User: What is the target, and where does the binder sit?

Reply: The target is a porin domain-containing protein. A helical minibinder of 68 residues is modelled against its strands and a neighbouring loop, a surface mixing aromatic, aliphatic and charged side chains. All structures and binding effects here are computed, not measured.

User: Here is the target sequence: MKLHPVLLSIPVVTLTLLAAPSQAQTAPSQPNYSAYNYLGIGINDHDNGDSLVLEGSYAFKAPYFVSGYYRNFDNDAGGSSDAFNIKLGRYFWLNNGLTADFGVRAGHVDFGPVDSNFYGVEGNLRQRINQFEIYGGIGWIDYTDGGSDNQYQVGVNYYLDTNLSIGVGYQDSEYGDGFRFRGSYHF

And here is the starting binder: DDEFDRLLDRIIADAVIAVIDKKFPEMTEEKRAVLKSGDEEKILKLLEGENGGQYALLYMAFITEAMQ

Each round builds on the running best. What does changing binder threonine 64 to isoleucine do?

Reply: It is expected to reduce affinity sharply. Thr64, in helix 4, lies against target Arg90 and Phe102, and the variant cannot be placed reliably. A small, partly polar side chain may suit that spot beside a charge better. Threonine stays.

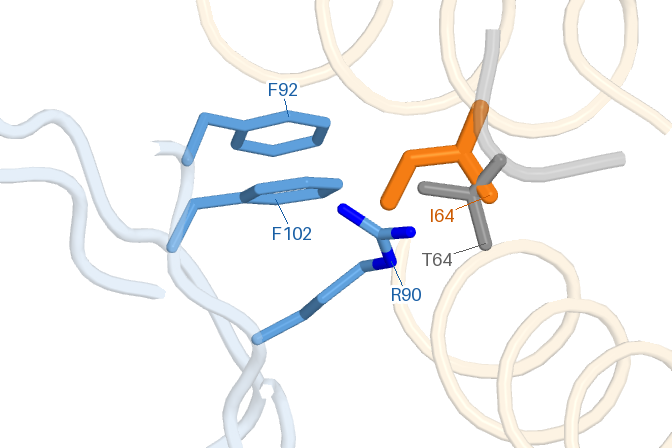
Threonine 64 to isoleucine, with the old side chain gray, the new one orange, and target Arg90, Phe92 and Phe102 blue. Only one of the repeated predictions is pictured each time, with dashes for its possible hydrogen bonds; the text counts only contacts that most of the models share.

User: What about isoleucine 20 to leucine?

Reply: This mutation is expected to enhance affinity, giving a new running best. Both side chains only graze target Val121 from helix 1, so the contacts don't explain the gain.

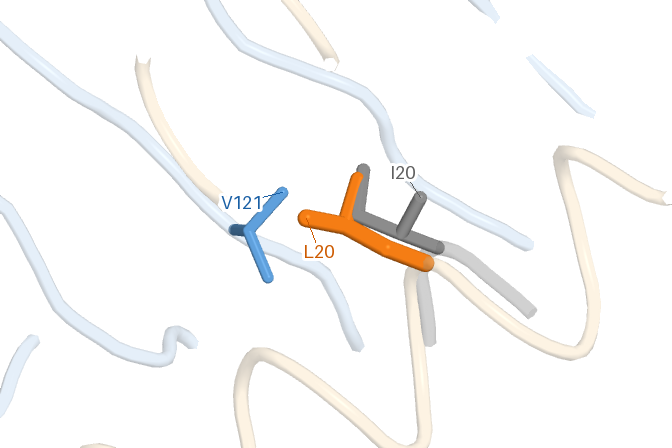
Isoleucine 20 to leucine, beside target Val121.

User: And valine 16 to leucine, leucine 57 to arginine and isoleucine 63 to threonine together?

Reply: They are expected to reduce affinity greatly and are dropped. Binder Val16 meets target Phe102, Gly103 and Val121, while binder Leu57 and Ile63 rest on target Trp140 and Phe92, respectively. No dependable binding arrangement emerges afterward. Extra bulk, charge or polarity could each disturb this nonpolar packing.

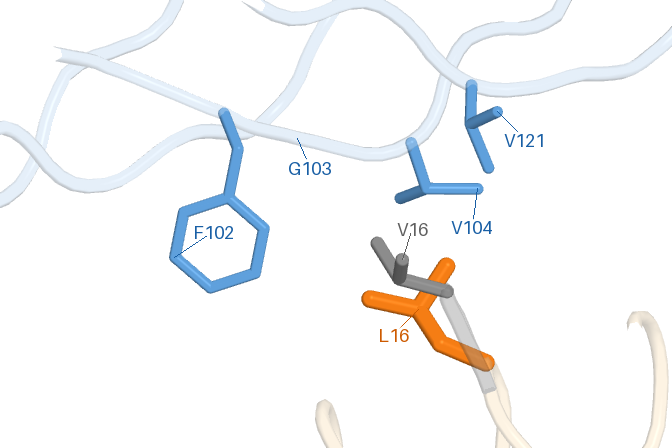
Valine 16 to leucine, overlaid on the earlier pose near target Phe102, Gly103 and Val121.

User: How do leucine 8 to lysine and leucine 47 to lysine fare?

Reply: A large reduction in affinity is expected, so both leucines stay. Binder Leu8 touches target Phe60 and Tyr64, and binder Leu47, in helix 3, touches target Thr14. The variant's placement is uncertain. Burying charge may be costly, though neither mutation is tested alone.

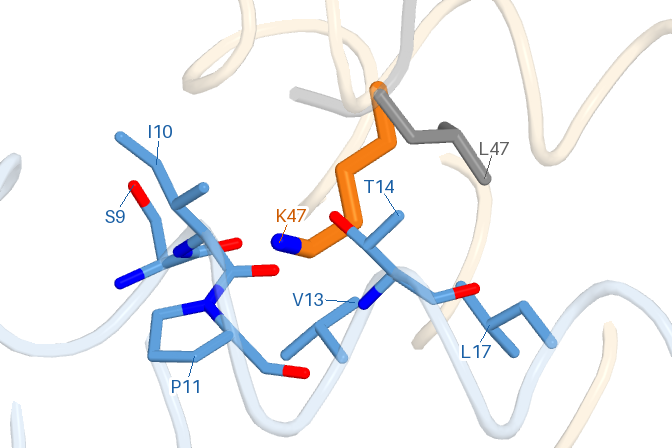
Leucine 47 to lysine, overlaid on the earlier pose near target Thr14 and Leu17.

User: What happens with lysine 23 to arginine?

Reply: Expected affinity is about unchanged, and the mutation is not kept. At the end of helix 1, either residue forms a salt bridge with target Asp142. Arginine also leans on target Trp140 and trades a hydrogen bond to target Ser148 for one to Asn150, perhaps an even exchange.

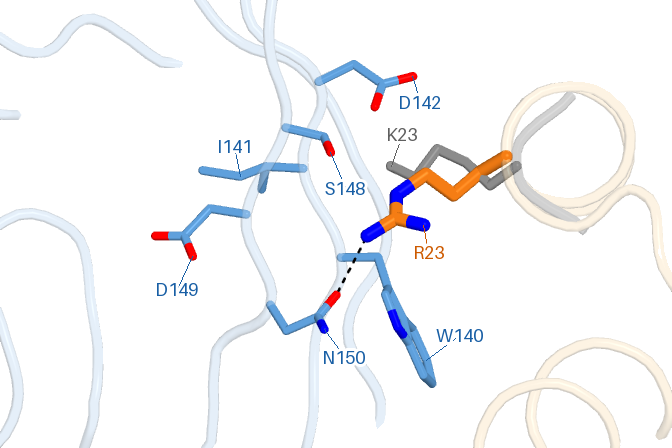
Lysine 23 to arginine, among target Trp140, Asp142, Ser148 and Asn150.

User: What about glutamate 40 to arginine, leucine 44 to glutamate and alanine 61 to aspartate?

Reply: This set is expected to reduce affinity severely and is discarded. Binder Glu40 grazes target Leu18, binder Leu44 meets target Thr14, and binder Ala61 sits against target Phe102. The variant finds no convincing position, possibly because carboxylates replace nonpolar contacts.

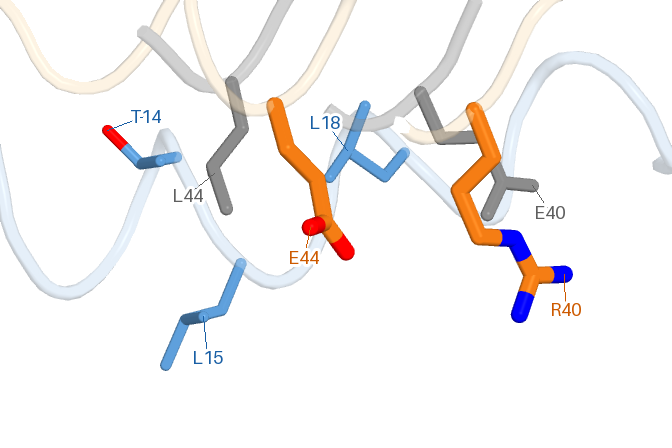
Leucine 44 to glutamate and glutamate 40 to arginine, overlaid on the earlier pose near target Thr14, Leu15 and Leu18.

User: And tyrosine 59 to proline?

Reply: Proline is expected to reduce affinity steeply, so tyrosine remains. Binder Tyr59 lies against target Leu17, whereas the variant has no trustworthy placement. Proline lacks the backbone hydrogen that helices use for bonding and may distort helix 4.

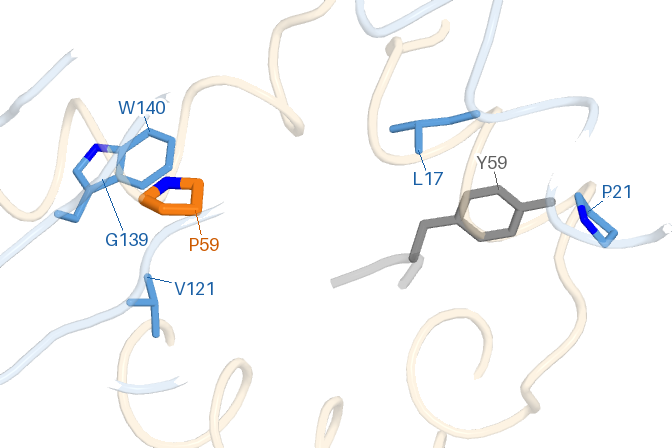
Tyrosine 59 to proline, overlaid on the earlier pose near target Leu17 and Pro21.

User: What comes of phenylalanine 4 to glutamate, lysine 23 to arginine and methionine 27 to leucine?

Reply: Together they are expected to enhance affinity, and all three enter the running best. Binder Glu4 touches target Lys61 more lightly than phenylalanine does but offers a complementary charge. Binder Arg23 now hydrogen-bonds to both target Ser148 and Asn150, besides engaging Trp140 and Asp142. Binder position 27, in a loop, makes no lasting contact either way. Since arginine alone changes little, its companions probably contribute.

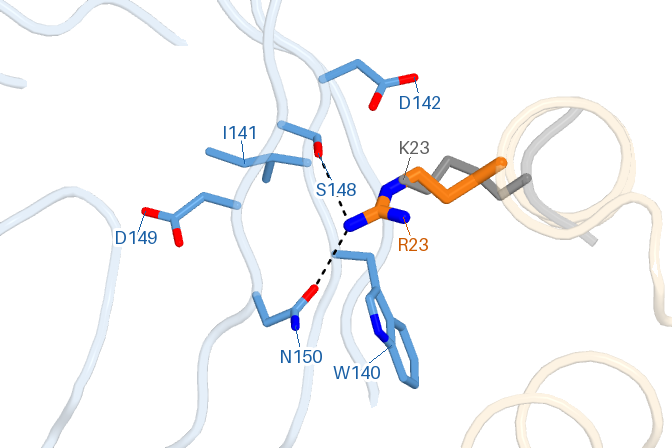
Lysine 23 to arginine, with target Trp140, Asp142, Ser148 and Asn150.

User: How about glutamate 4 to histidine with alanine 61 to aspartate?

Reply: The pair is expected to reduce affinity greatly and is left behind. Binder Glu4 brushes target Lys61 and binder Ala61 meets target Phe102, but the variant's contacts cannot be assigned. Both rounds containing Asp61 fare badly, suggesting, without isolating the cause, that charge is unwelcome against that ring.

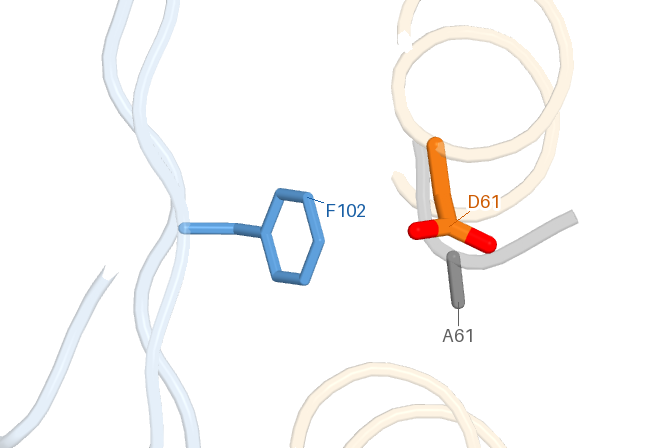
Alanine 61 to aspartate, beside target Phe102.

User: What does leucine 57 to glutamine do?

Reply: By itself it is expected to reduce affinity sharply, so leucine stays. Binder Leu57 rests on target Trp140, and with glutamine the binder cannot be positioned reliably. The indole ring seems to need a nonpolar partner here, consistent with the round containing Arg57.

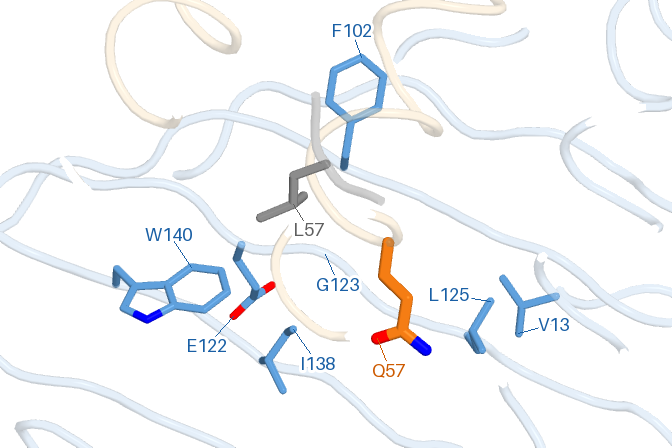
Leucine 57 to glutamine, overlaid on the earlier pose near target Phe102, Ile138 and Trp140.

User: And leucine 47 to tyrosine with tyrosine 59 to phenylalanine?

Reply: Much reduced affinity is expected, and neither is kept. Binder position 47 loses its hold on target Thr14, and position 59 its hold on target Leu17 and Leu18. Binder Arg23 also loses its hydrogen bond to target Asn150. Both new residues can pack hydrophobically, so shape or the lost hydroxyl at 59 may matter.

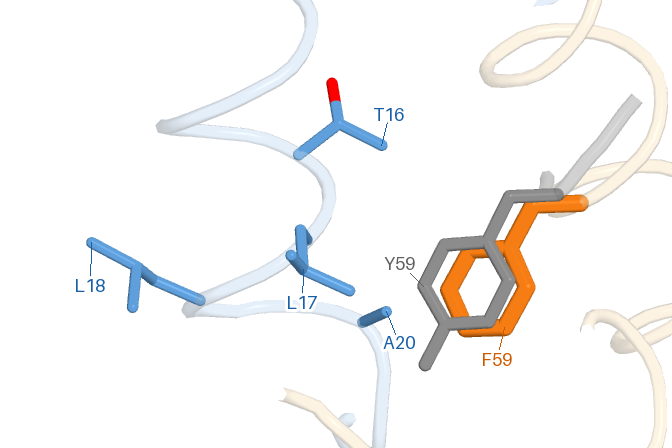
Tyrosine 59 to phenylalanine, near target Leu17 and Leu18.

User: What about isoleucine 12 to threonine and leucine 20 to alanine?

Reply: These are expected to reduce affinity, so the running best stands. Binder Thr12 still reaches target Leu88 and Phe102 but loses Tyr64 and Gly89. Binder position 20 switches from target Val121 to Trp140, and binder Val19 leaves target Tyr119 and Gly120. Despite some new contacts, the smaller side chains probably seat helix 1 less snugly.

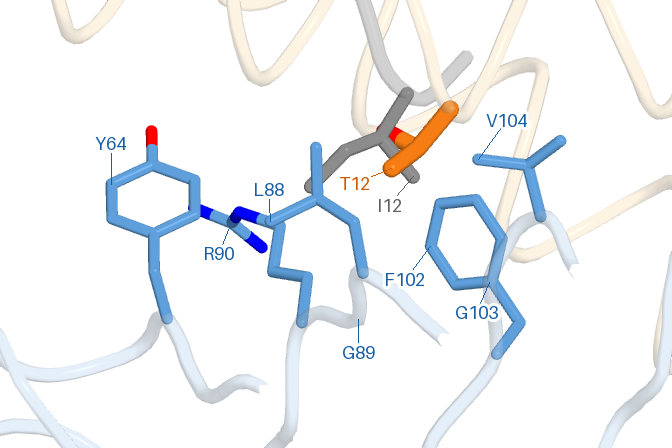
Isoleucine 12 to threonine, among target Tyr64, Leu88, Gly89 and Phe102.

User: How do valine 19 to isoleucine and lysine 31 to methionine compare?

Reply: Enhanced affinity is expected, and this becomes the running best. Binder Ile19 covers the same target residues as valine: Tyr119, Gly120 and Val121. Its extra carbon may fill space above the glycine. However, the binder shifts and its Tyr59 leaves target Leu17. Binder position 31, in helix 2, has no stable contact before or after but could contribute indirectly.

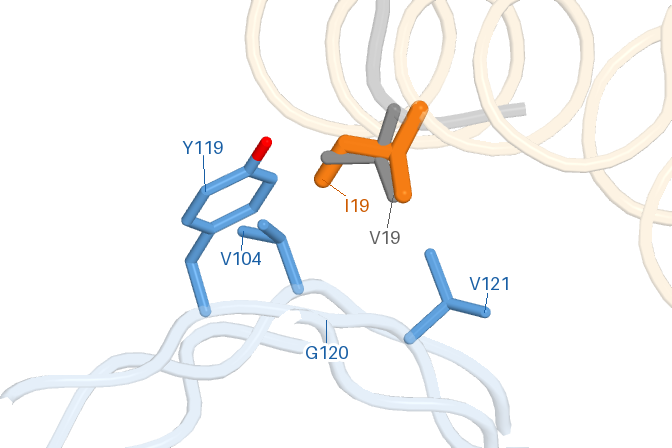
Valine 19 to isoleucine, against target Tyr119, Gly120 and Val121.

User: What follows from aspartate 9 to tryptophan, isoleucine 11 to tyrosine and alanine 13 to methionine?

Reply: They are expected to reduce affinity heavily and are dropped. Binder Asp9 hydrogen-bonds to target Tyr64 and forms a salt bridge with target Arg90. Binder Ile11 and Ala13 only skim target Leu88 and Phe102, respectively. No credible complex emerges for the variant, perhaps through lost polar pairing or crowding.

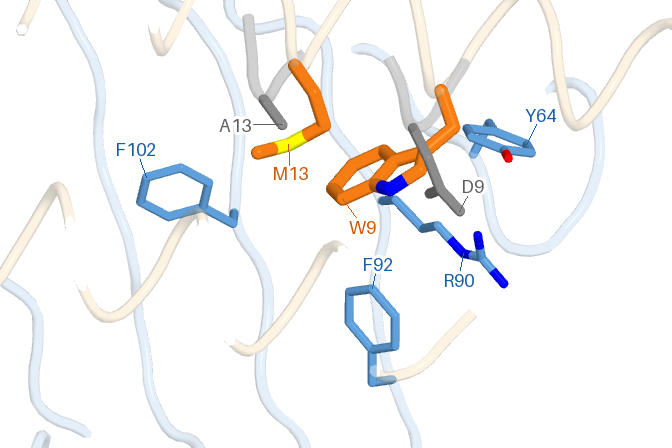
Aspartate 9 to tryptophan and alanine 13 to methionine, near target Tyr64, Arg90 and Phe102.

User: And arginine 23 to asparagine, phenylalanine 24 to leucine and glutamine 54 to glutamate?

Reply: This round is expected to reduce affinity greatly, so nothing carries forward. Binder Asn23 hydrogen-bonds to target Trp140 and Asp142 but cannot form the salt bridge. Binder Phe24 and Gln54 both press on target Trp140, whereas in the shifted variant Leu24 loses contact and Glu54 only brushes that ring and target Ile138. Uncovering the tryptophan may be part of the cost.

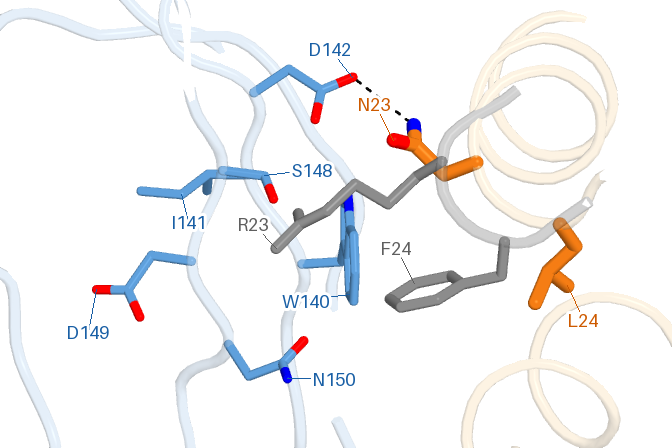
Arginine 23 to asparagine and phenylalanine 24 to leucine, near target Trp140 and Asp142.

User: What about leucine 8 to valine, valine 16 to serine and arginine 23 to serine?

Reply: They are expected to leave affinity roughly unchanged and are not adopted. Binder Val8 keeps target Tyr64 and trades Phe60 for Leu88, while binder Ser16 retains only target Phe102. Binder Ser23 loses the salt bridge but hydrogen-bonds to target Trp140 and Asp142. The binder shifts, bringing its Leu57 onto target Ile138 and Gly139, which may compensate. Arginine at 23 therefore appears replaceable in this setting.

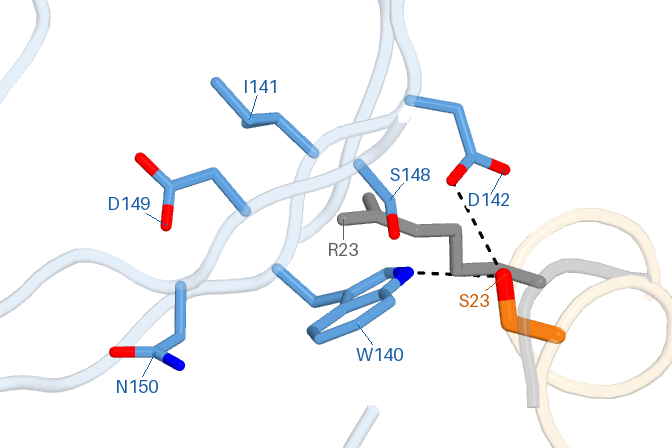
Arginine 23 to serine, near target Trp140 and Asp142.

User: Which design is best overall?

Reply: The one carrying Glu4, Ile19, Leu20, Arg23, Leu27 and Met31. Together these mutations are expected to enhance affinity greatly over the start, and the interface is confidently predicted.

Its sequence is: DDEEDRLLDRIIADAVIAILDKRFPELTEEMRAVLKSGDEEKILKLLEGENGGQYALLYMAFITEAMQ

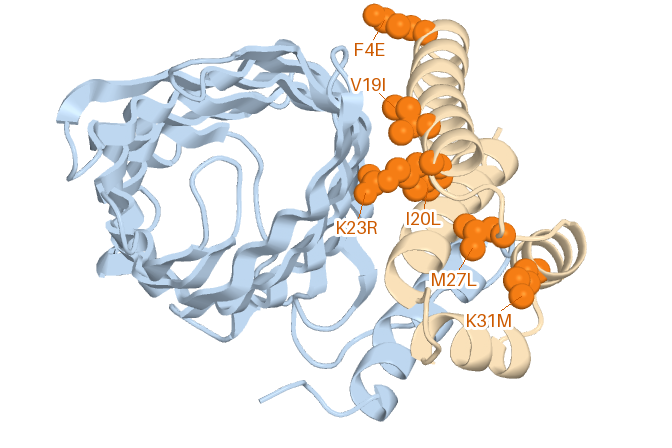
The whole final complex, with the target pale blue, the binder pale orange and side chains that differ from the start as orange spheres.

User: So what does this target want from a binder?

Reply: The predictions favor two helices laying nonpolar side chains across the strands. From helix 1, binder Leu8, Ile12, Val16, Ile19 and Leu20 cover a strip running from target Phe60 and Tyr64 through Phe102 to Val121. From helix 4, binder Ala61 and Thr64 fit compactly against target Phe102, while binder Leu57 joins Gln54 and the loop residue Phe24 around target Trp140.

At the edges, the favored design pairs charges: binder Glu4 and Asp5 near target Lys61, binder Asp9 with target Arg90, and binder Arg23 with target Asp142. Binder positions 8, 16 and 23 tolerate smaller residues when changed together.

The predictions argue most directly against glutamine at binder position 57, proline at 59 and isoleucine at 64. Less certainly, combined mutations warn against charge at 8, 44, 47 or 61, shrinking 12 and 20 together, and adding bulk across 9, 11 and 13.